Q: The target is Peptidase M15A C-terminal domain-containing protein: MHYTEARWSGKWPNFTPKEIACKCCGEIVVDEEGMDALQRLRDMWGEPLVINSGHRCFRHNKEVGGVAHSQHLTLAFDVRMPKERHEAFIKLARKCGFRGIGHWDYENFVHLDMGPEREW

The starting nanobody, numbered sequentially along its chain, is: QVQLVETGGGLVQTGGSLRLSCKASGRTSRLAAMGWFRQAPGKERDFVAKINLRRGRTTYADSVKGRFTISRDNASNMVYLLMNNLKPEDTAVYYCAADQVYYFDDNSESLYDYWGQGTQVTVSS

Predicted structure:
């Protein structure tokens, strides 16, 4: 689906396409369910969310050590989040519809995706 | 990079008990799930029990609920399967499995990257 700036801002006012685009090539993959969940999470959390990584094209995913079936190959979100806030944040993230949540071994971010319900 | 070694199998009479142990060694710090599967002669490998290594949540196959208990030891990278009220149909090779991801609603063996070699449990009548 093609999105104008006005349509994007109306649906997801706290995020830009550039924030979720692949950092190596600018490719954008939009998952409306994932973007809606992210916007709900931003609204409930009440603070700006910094997106460290959104979509990754195949080349970029391989360069950063991502797995072959990474949800970043469609759309996932690595959100900056200090470790001490992880449990509060992931509790809200699940209520917002995120199913895949990785945080255990990460000190400064949480991974969120709309894949199978799982935690790591 | 992760090795799993099962111990505690053996021969036991119907109604008896056994405790299986699984020691994880190697690069275990990223493991999030461990579990037990079993394979009877001529059958596919079936799920028995699993535990979330971080949060302690346990899940059991219906056939073993109330009789088997999975547990973990916080210090030693050990997971146990206490099997009470054993029946001849529990006879199988029991395998320990582990993975870096815990899945909430899926008990498929395909979700586990690491496997032990198995230990035989035989329940006599």

A: All structures and binding changes here are computed predictions, not observations.

Q: What happens with binder Tyr103 to Asp and Phe104 to Tyr, in CDR3?

A: Predicted binding is much weaker, with no reliable pose. In the parent, Tyr103 rests against target Pro116 and Arg118, and Phe104 against target Arg94 and residues 117–119. Either mutation could be responsible.

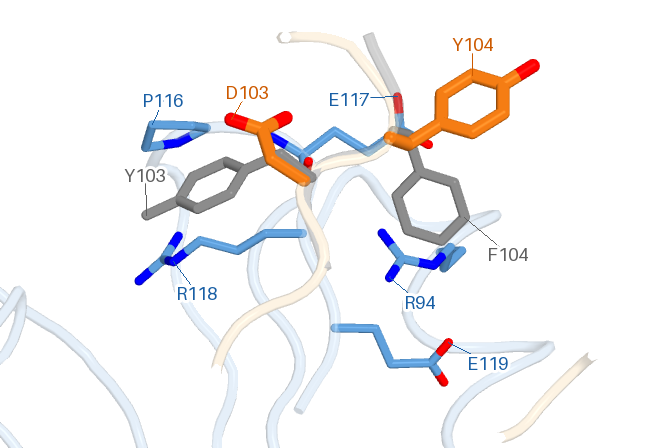
Binder Tyr103 to Asp and Phe104 to Tyr, overlaid on the parent's pose near target Pro116 to Glu119, with old side chains gray, new ones orange and target residues blue. Here and below, any dashes link polar atoms that lie close in one sampled model; the discussion ignores those that don't recur across predictions.

Q: And binder Arg54 to Asn and Arg55 to Phe in CDR2, with Tyr103 to Asn?

A: This falls far behind in the prediction and has no dependable pose. The parent's Arg54 forms a salt bridge with target Asp105, and Arg55 with target Glu87 and Glu119. Neutral replacements cannot make those pairs, though losing the ring at 103 may also matter.

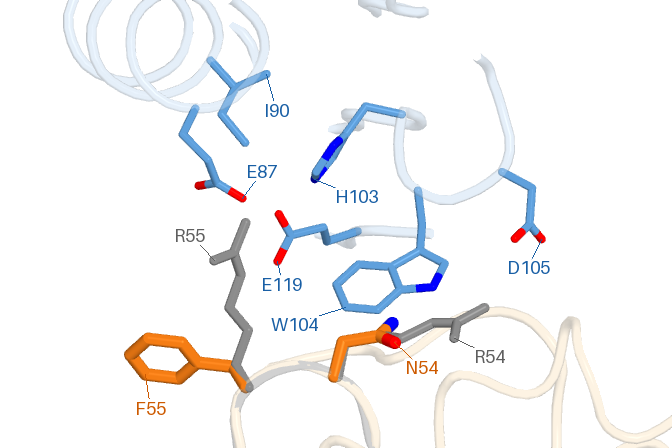
Binder Arg54 to Asn and Arg55 to Phe, overlaid near target Glu87, Asp105 and Glu119.

Q: Binder Arg54 to Ser, Arg55 to Leu and Phe104 to Ser?

A: The trio underperforms badly in silico, leaving the pose uncertain. Binder Tyr103 remains, but losing both charges and the ring at 104 is apparently too much.

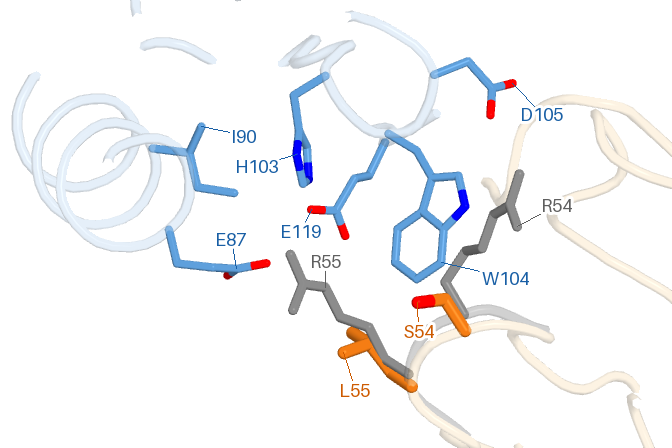
Binder Arg54 to Ser and Arg55 to Leu, overlaid near target Glu87, Asp105 and Glu119.

Q: What about binder Phe104 to Tyr alone?

A: Predicted binding is stronger, and this becomes the parent. Tyrosine keeps the backbone hydrogen bond to target Glu117 and adds a hydrogen bond to target Glu119, plausibly through its hydroxyl. That seems to outweigh losing its packing against target Arg94 and binder Arg55's hydrogen bond to target His103. It also implicates Asp103 in the first round.

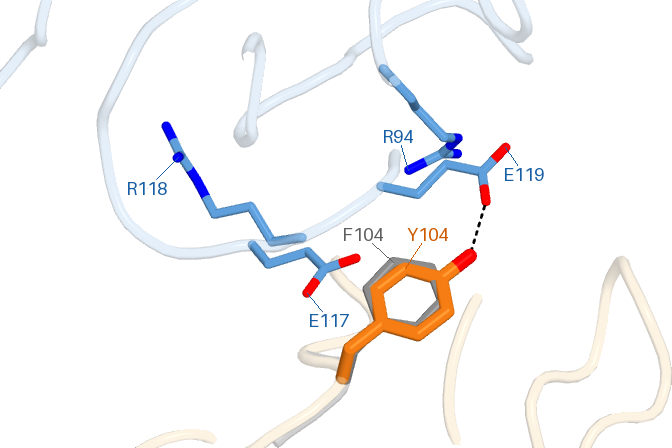
Binder Phe104 to Tyr beside target Arg94, Glu117, Arg118 and Glu119.

Q: Binder Val101 to Glu, in CDR3?

A: It is computed to be unfavorable. Valine nestles against target Arg118 and Trp120; glutamate keeps the Trp120 contact and forms a salt bridge with Arg118. That pairing may not repay the cost of stripping water from a charge.

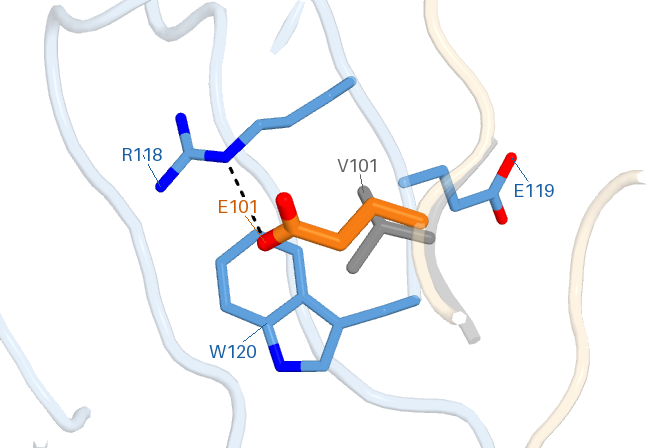
Binder Val101 to Glu beside target Arg118 and Trp120.

Q: How does binder Tyr103 to Ile fare?

A: It is predicted to be very harmful, and no convincing pose emerges. Tyrosine lay against target Pro116 and Arg118. Proline and arginine both pack well on flat rings, so hydrophobicity alone is probably insufficient here.

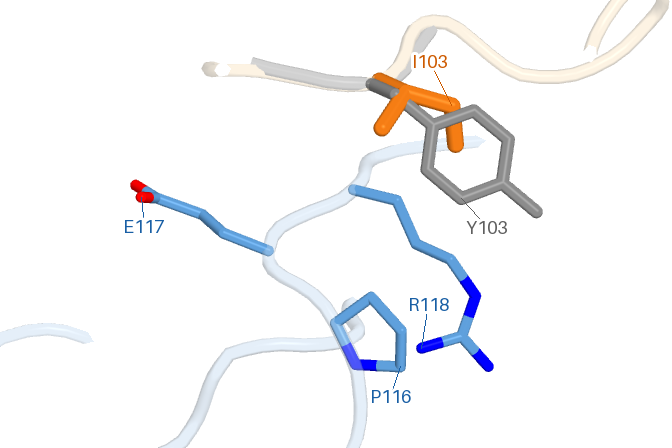
Binder Tyr103 to Ile, overlaid near target Pro116 and Arg118.

Q: Binder Arg30 to Asn in CDR1, with Tyr104 to Phe and Asp105 to Pro?

A: The variant comes out far behind in the prediction, without a trustworthy pose. In the parent, Arg30 touches target Asp105, and Tyr104 hydrogen-bonds to target Glu119. Proline might distort the neighboring backbone pairing with target Glu117, but the causes cannot be separated.

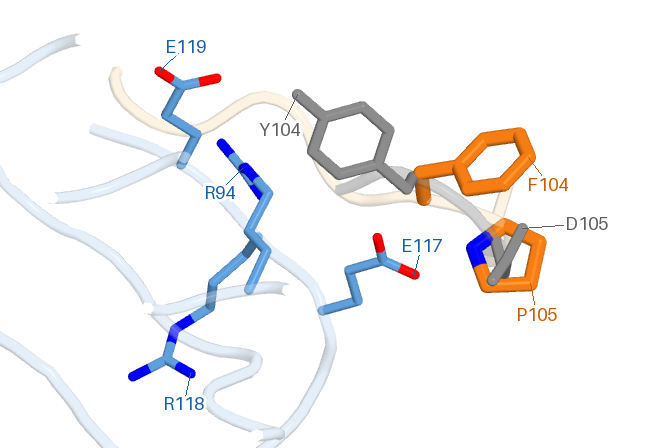
Binder Tyr104 to Phe and Asp105 to Pro, overlaid near target Glu117 to Glu119.

Q: And binder Val101 to Ala?

A: Predicted binding is weaker. Alanine only grazes target Glu119 and Trp120, probably being too short to reproduce valine's packing against target Arg118 and Trp120.

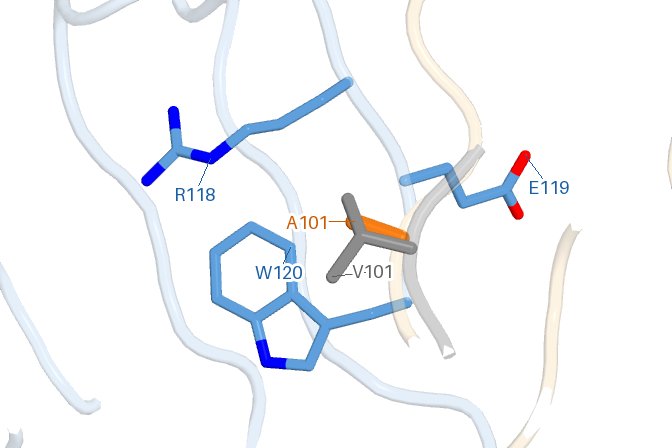
Binder Val101 to Ala beside target Arg118, Glu119 and Trp120.

Q: Binder Asn52 to Ser, Gln100 to Pro and Tyr104 to Phe?

A: Together they underperform in silico. Phe104 loses the hydrogen bond to target Glu119, consistent with tyrosine's earlier advantage. However, Ser52 also gives up a faint contact with that glutamate, and binder Arg55 leaves target Trp104. Position 100 still just brushes target Trp120.

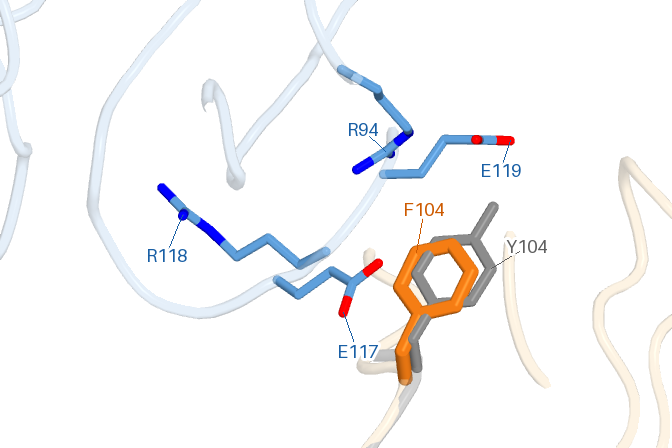
Binder Tyr104 to Phe beside target Glu117, Arg118 and Glu119.

Q: What of binder Tyr102 to Trp, Tyr103 to Phe and Tyr104 to Trp?

A: These are computed to be unfavorable together. Trp102 preserves the backbone hydrogen bond to target Glu119, Phe103 still lies against target Pro116 and Arg118, and binder Ala32 gains contact with target Trp104. The likeliest cost is position 104's lost hydrogen bond to target Glu119.

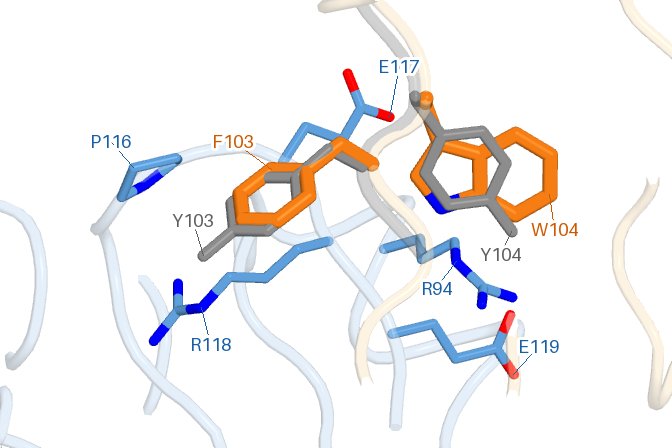
Binder Tyr103 to Phe and Tyr104 to Trp beside target Pro116 to Glu119.

Q: Binder Arg55 to Leu, Tyr103 to Glu and Tyr104 to Glu?

A: Predicted binding is far weaker, and the binder cannot be placed reliably. Leucine cannot make Arg55's salt bridges, and two packing rings become acids near target Glu117 and Glu119, which probably repel them.

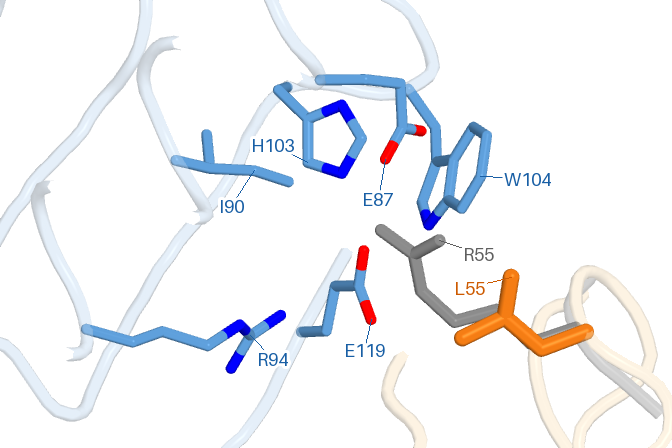
Binder Arg55 to Leu, overlaid near target Glu87, Trp104 and Glu119.

Q: Binder Asn52 to His, in CDR2?

A: It comes out behind in the prediction. Asparagine hardly reached target Glu119, whereas histidine hydrogen-bonds to it and leans on target Trp104. These added contacts do not explain the result.

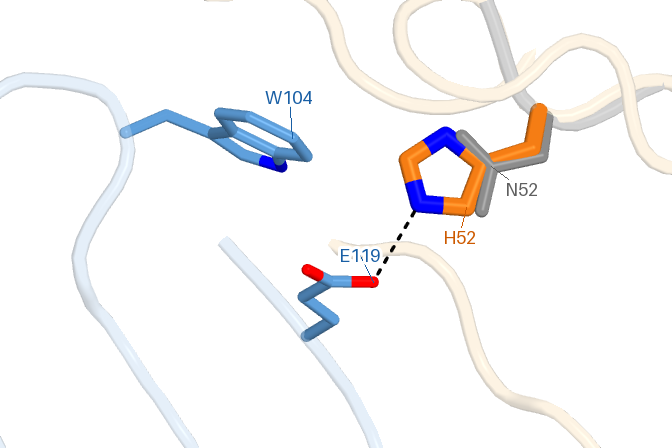
Binder Asn52 to His beside target Trp104 and Glu119.

Q: Binder Met34 to Ala, Asp99 to Ala and Asp105 to Asn?

A: The set is predicted to be helpful and becomes the parent. Binder Asp105 sat near the like charge of target Glu117; neutral asparagine hydrogen-bonds to it instead. That is a plausible cause, although positions 34 and 99, neither in lasting contact with the target, could contribute indirectly.

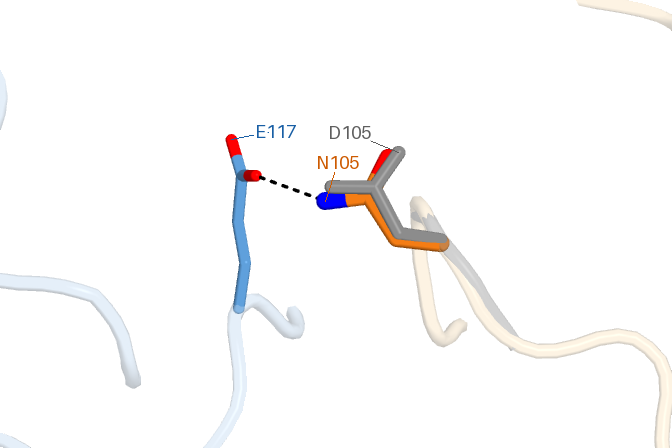
Binder Asp105 to Asn beside target Glu117.

Q: Binder Arg54 to Lys and Gln100 to Lys?

A: The pair outperforms the parent in silico and is carried forward. Lys54 still rests on target Trp104 but loses the salt bridge to target Asp105, while Lys100, like glutamine, only skims target Trp120. The contacts leave the gain unexplained.

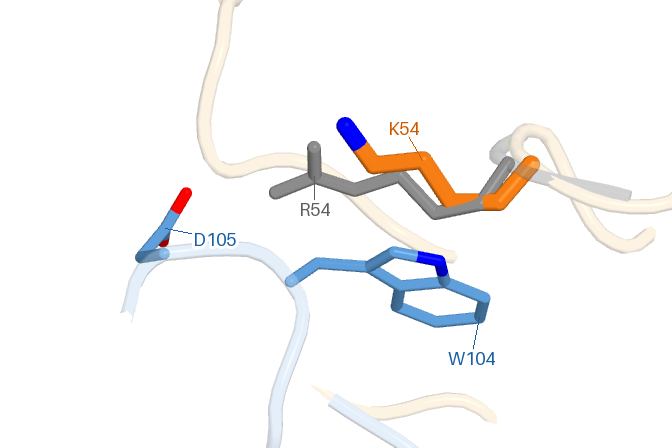
Binder Arg54 to Lys beside target Trp104 and Asp105.

Q: Binder Ala32 to Leu, Val101 to Ala and Tyr104 to Leu?

A: This is computed to be strongly unfavorable. Leu32 reaches target Trp104, and binder Arg55 escapes the like charge of target Arg94. But Ala101 and Leu104 both lose target Arg118, and Leu104 lacks the hydrogen bond to target Glu119, losses that probably dominate.

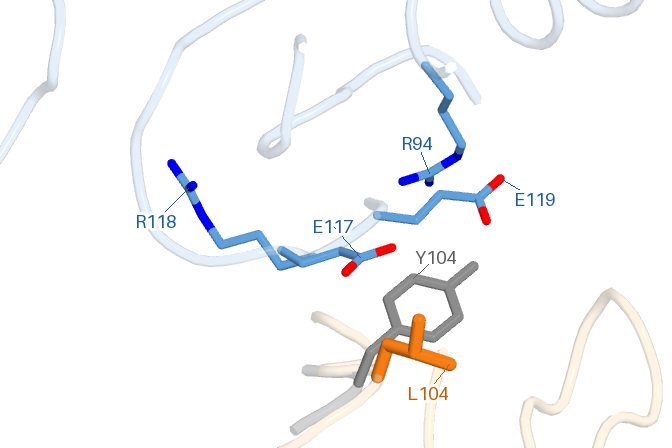
Binder Tyr104 to Leu beside target Glu117, Arg118 and Glu119.

Q: Binder Lys54 to Ile and Tyr103 to Trp?

A: Predicted binding is much weaker, with no credible pose. The parent's Lys54 lies against target Trp104, and Tyr103 against target Pro116 and Arg118. Tryptophan may be too bulky there, or the lost charge may matter.

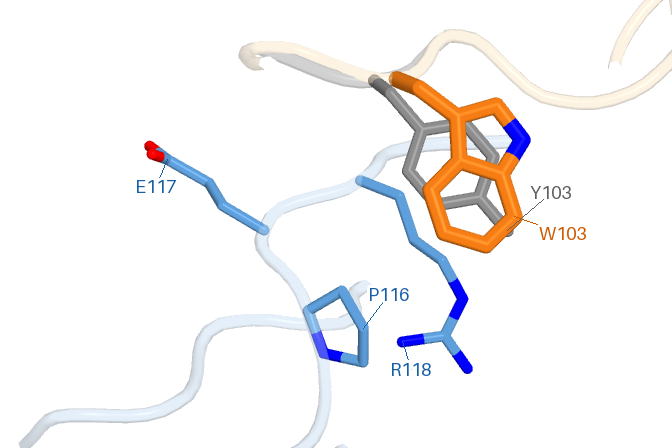
Binder Tyr103 to Trp, overlaid near target Pro116 and Arg118.

Q: Which design is best overall?

A: The one combining binder Met34 to Ala, Arg54 to Lys, Asp99 to Ala, Gln100 to Lys, Phe104 to Tyr and Asp105 to Asn. It comes out far ahead of the start in the prediction, with a confidently modelled interface.

Its sequence is: QVQLVETGGGLVQTGGSLRLSCKASGRTSRLAAAGWFRQAPGKERDFVAKINLKRGRTTYADSVKGRFTISRDNASNMVYLLMNNLKPEDTAVYYCAAAKVYYYNDNSESLYDYWGQGTQVTVSS

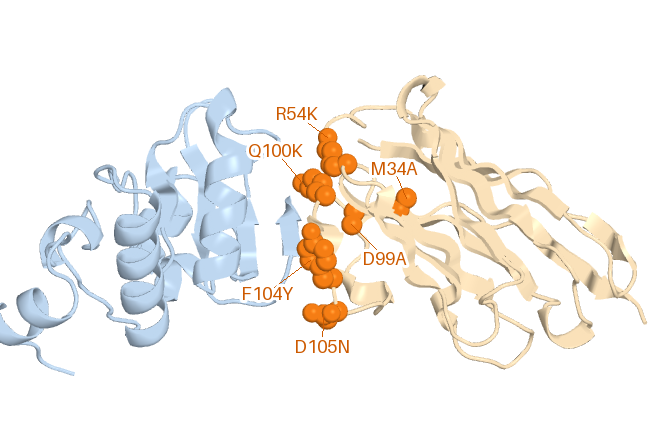
The final complex, with the target pale blue, the binder pale orange and side chains that differ from the start as orange spheres.

Q: What does this target want from a binder?

A: The predictions favor a CDR3 running along target residues 116–120, with binder 102 and 104 pairing backbone to backbone with target Glu119 and Glu117. They favor compact, nonpolar valine at binder 101, a tyrosine ring at 103, and tyrosine at 104 to hydrogen-bond with target Glu119. Neutral asparagine appears to suit binder 105.

Positive side chains seem to complete the interface: binder Arg55 pairs with target Glu87 and Glu119, Arg30 pairs with target Asp105, and Lys54 rests on target Trp104, though none was tested alone.

The predictions argue against shrinking binder 101, putting acids at 101, 103 or 104, giving up the ring at 103, or enlarging 52 to histidine merely to add contacts.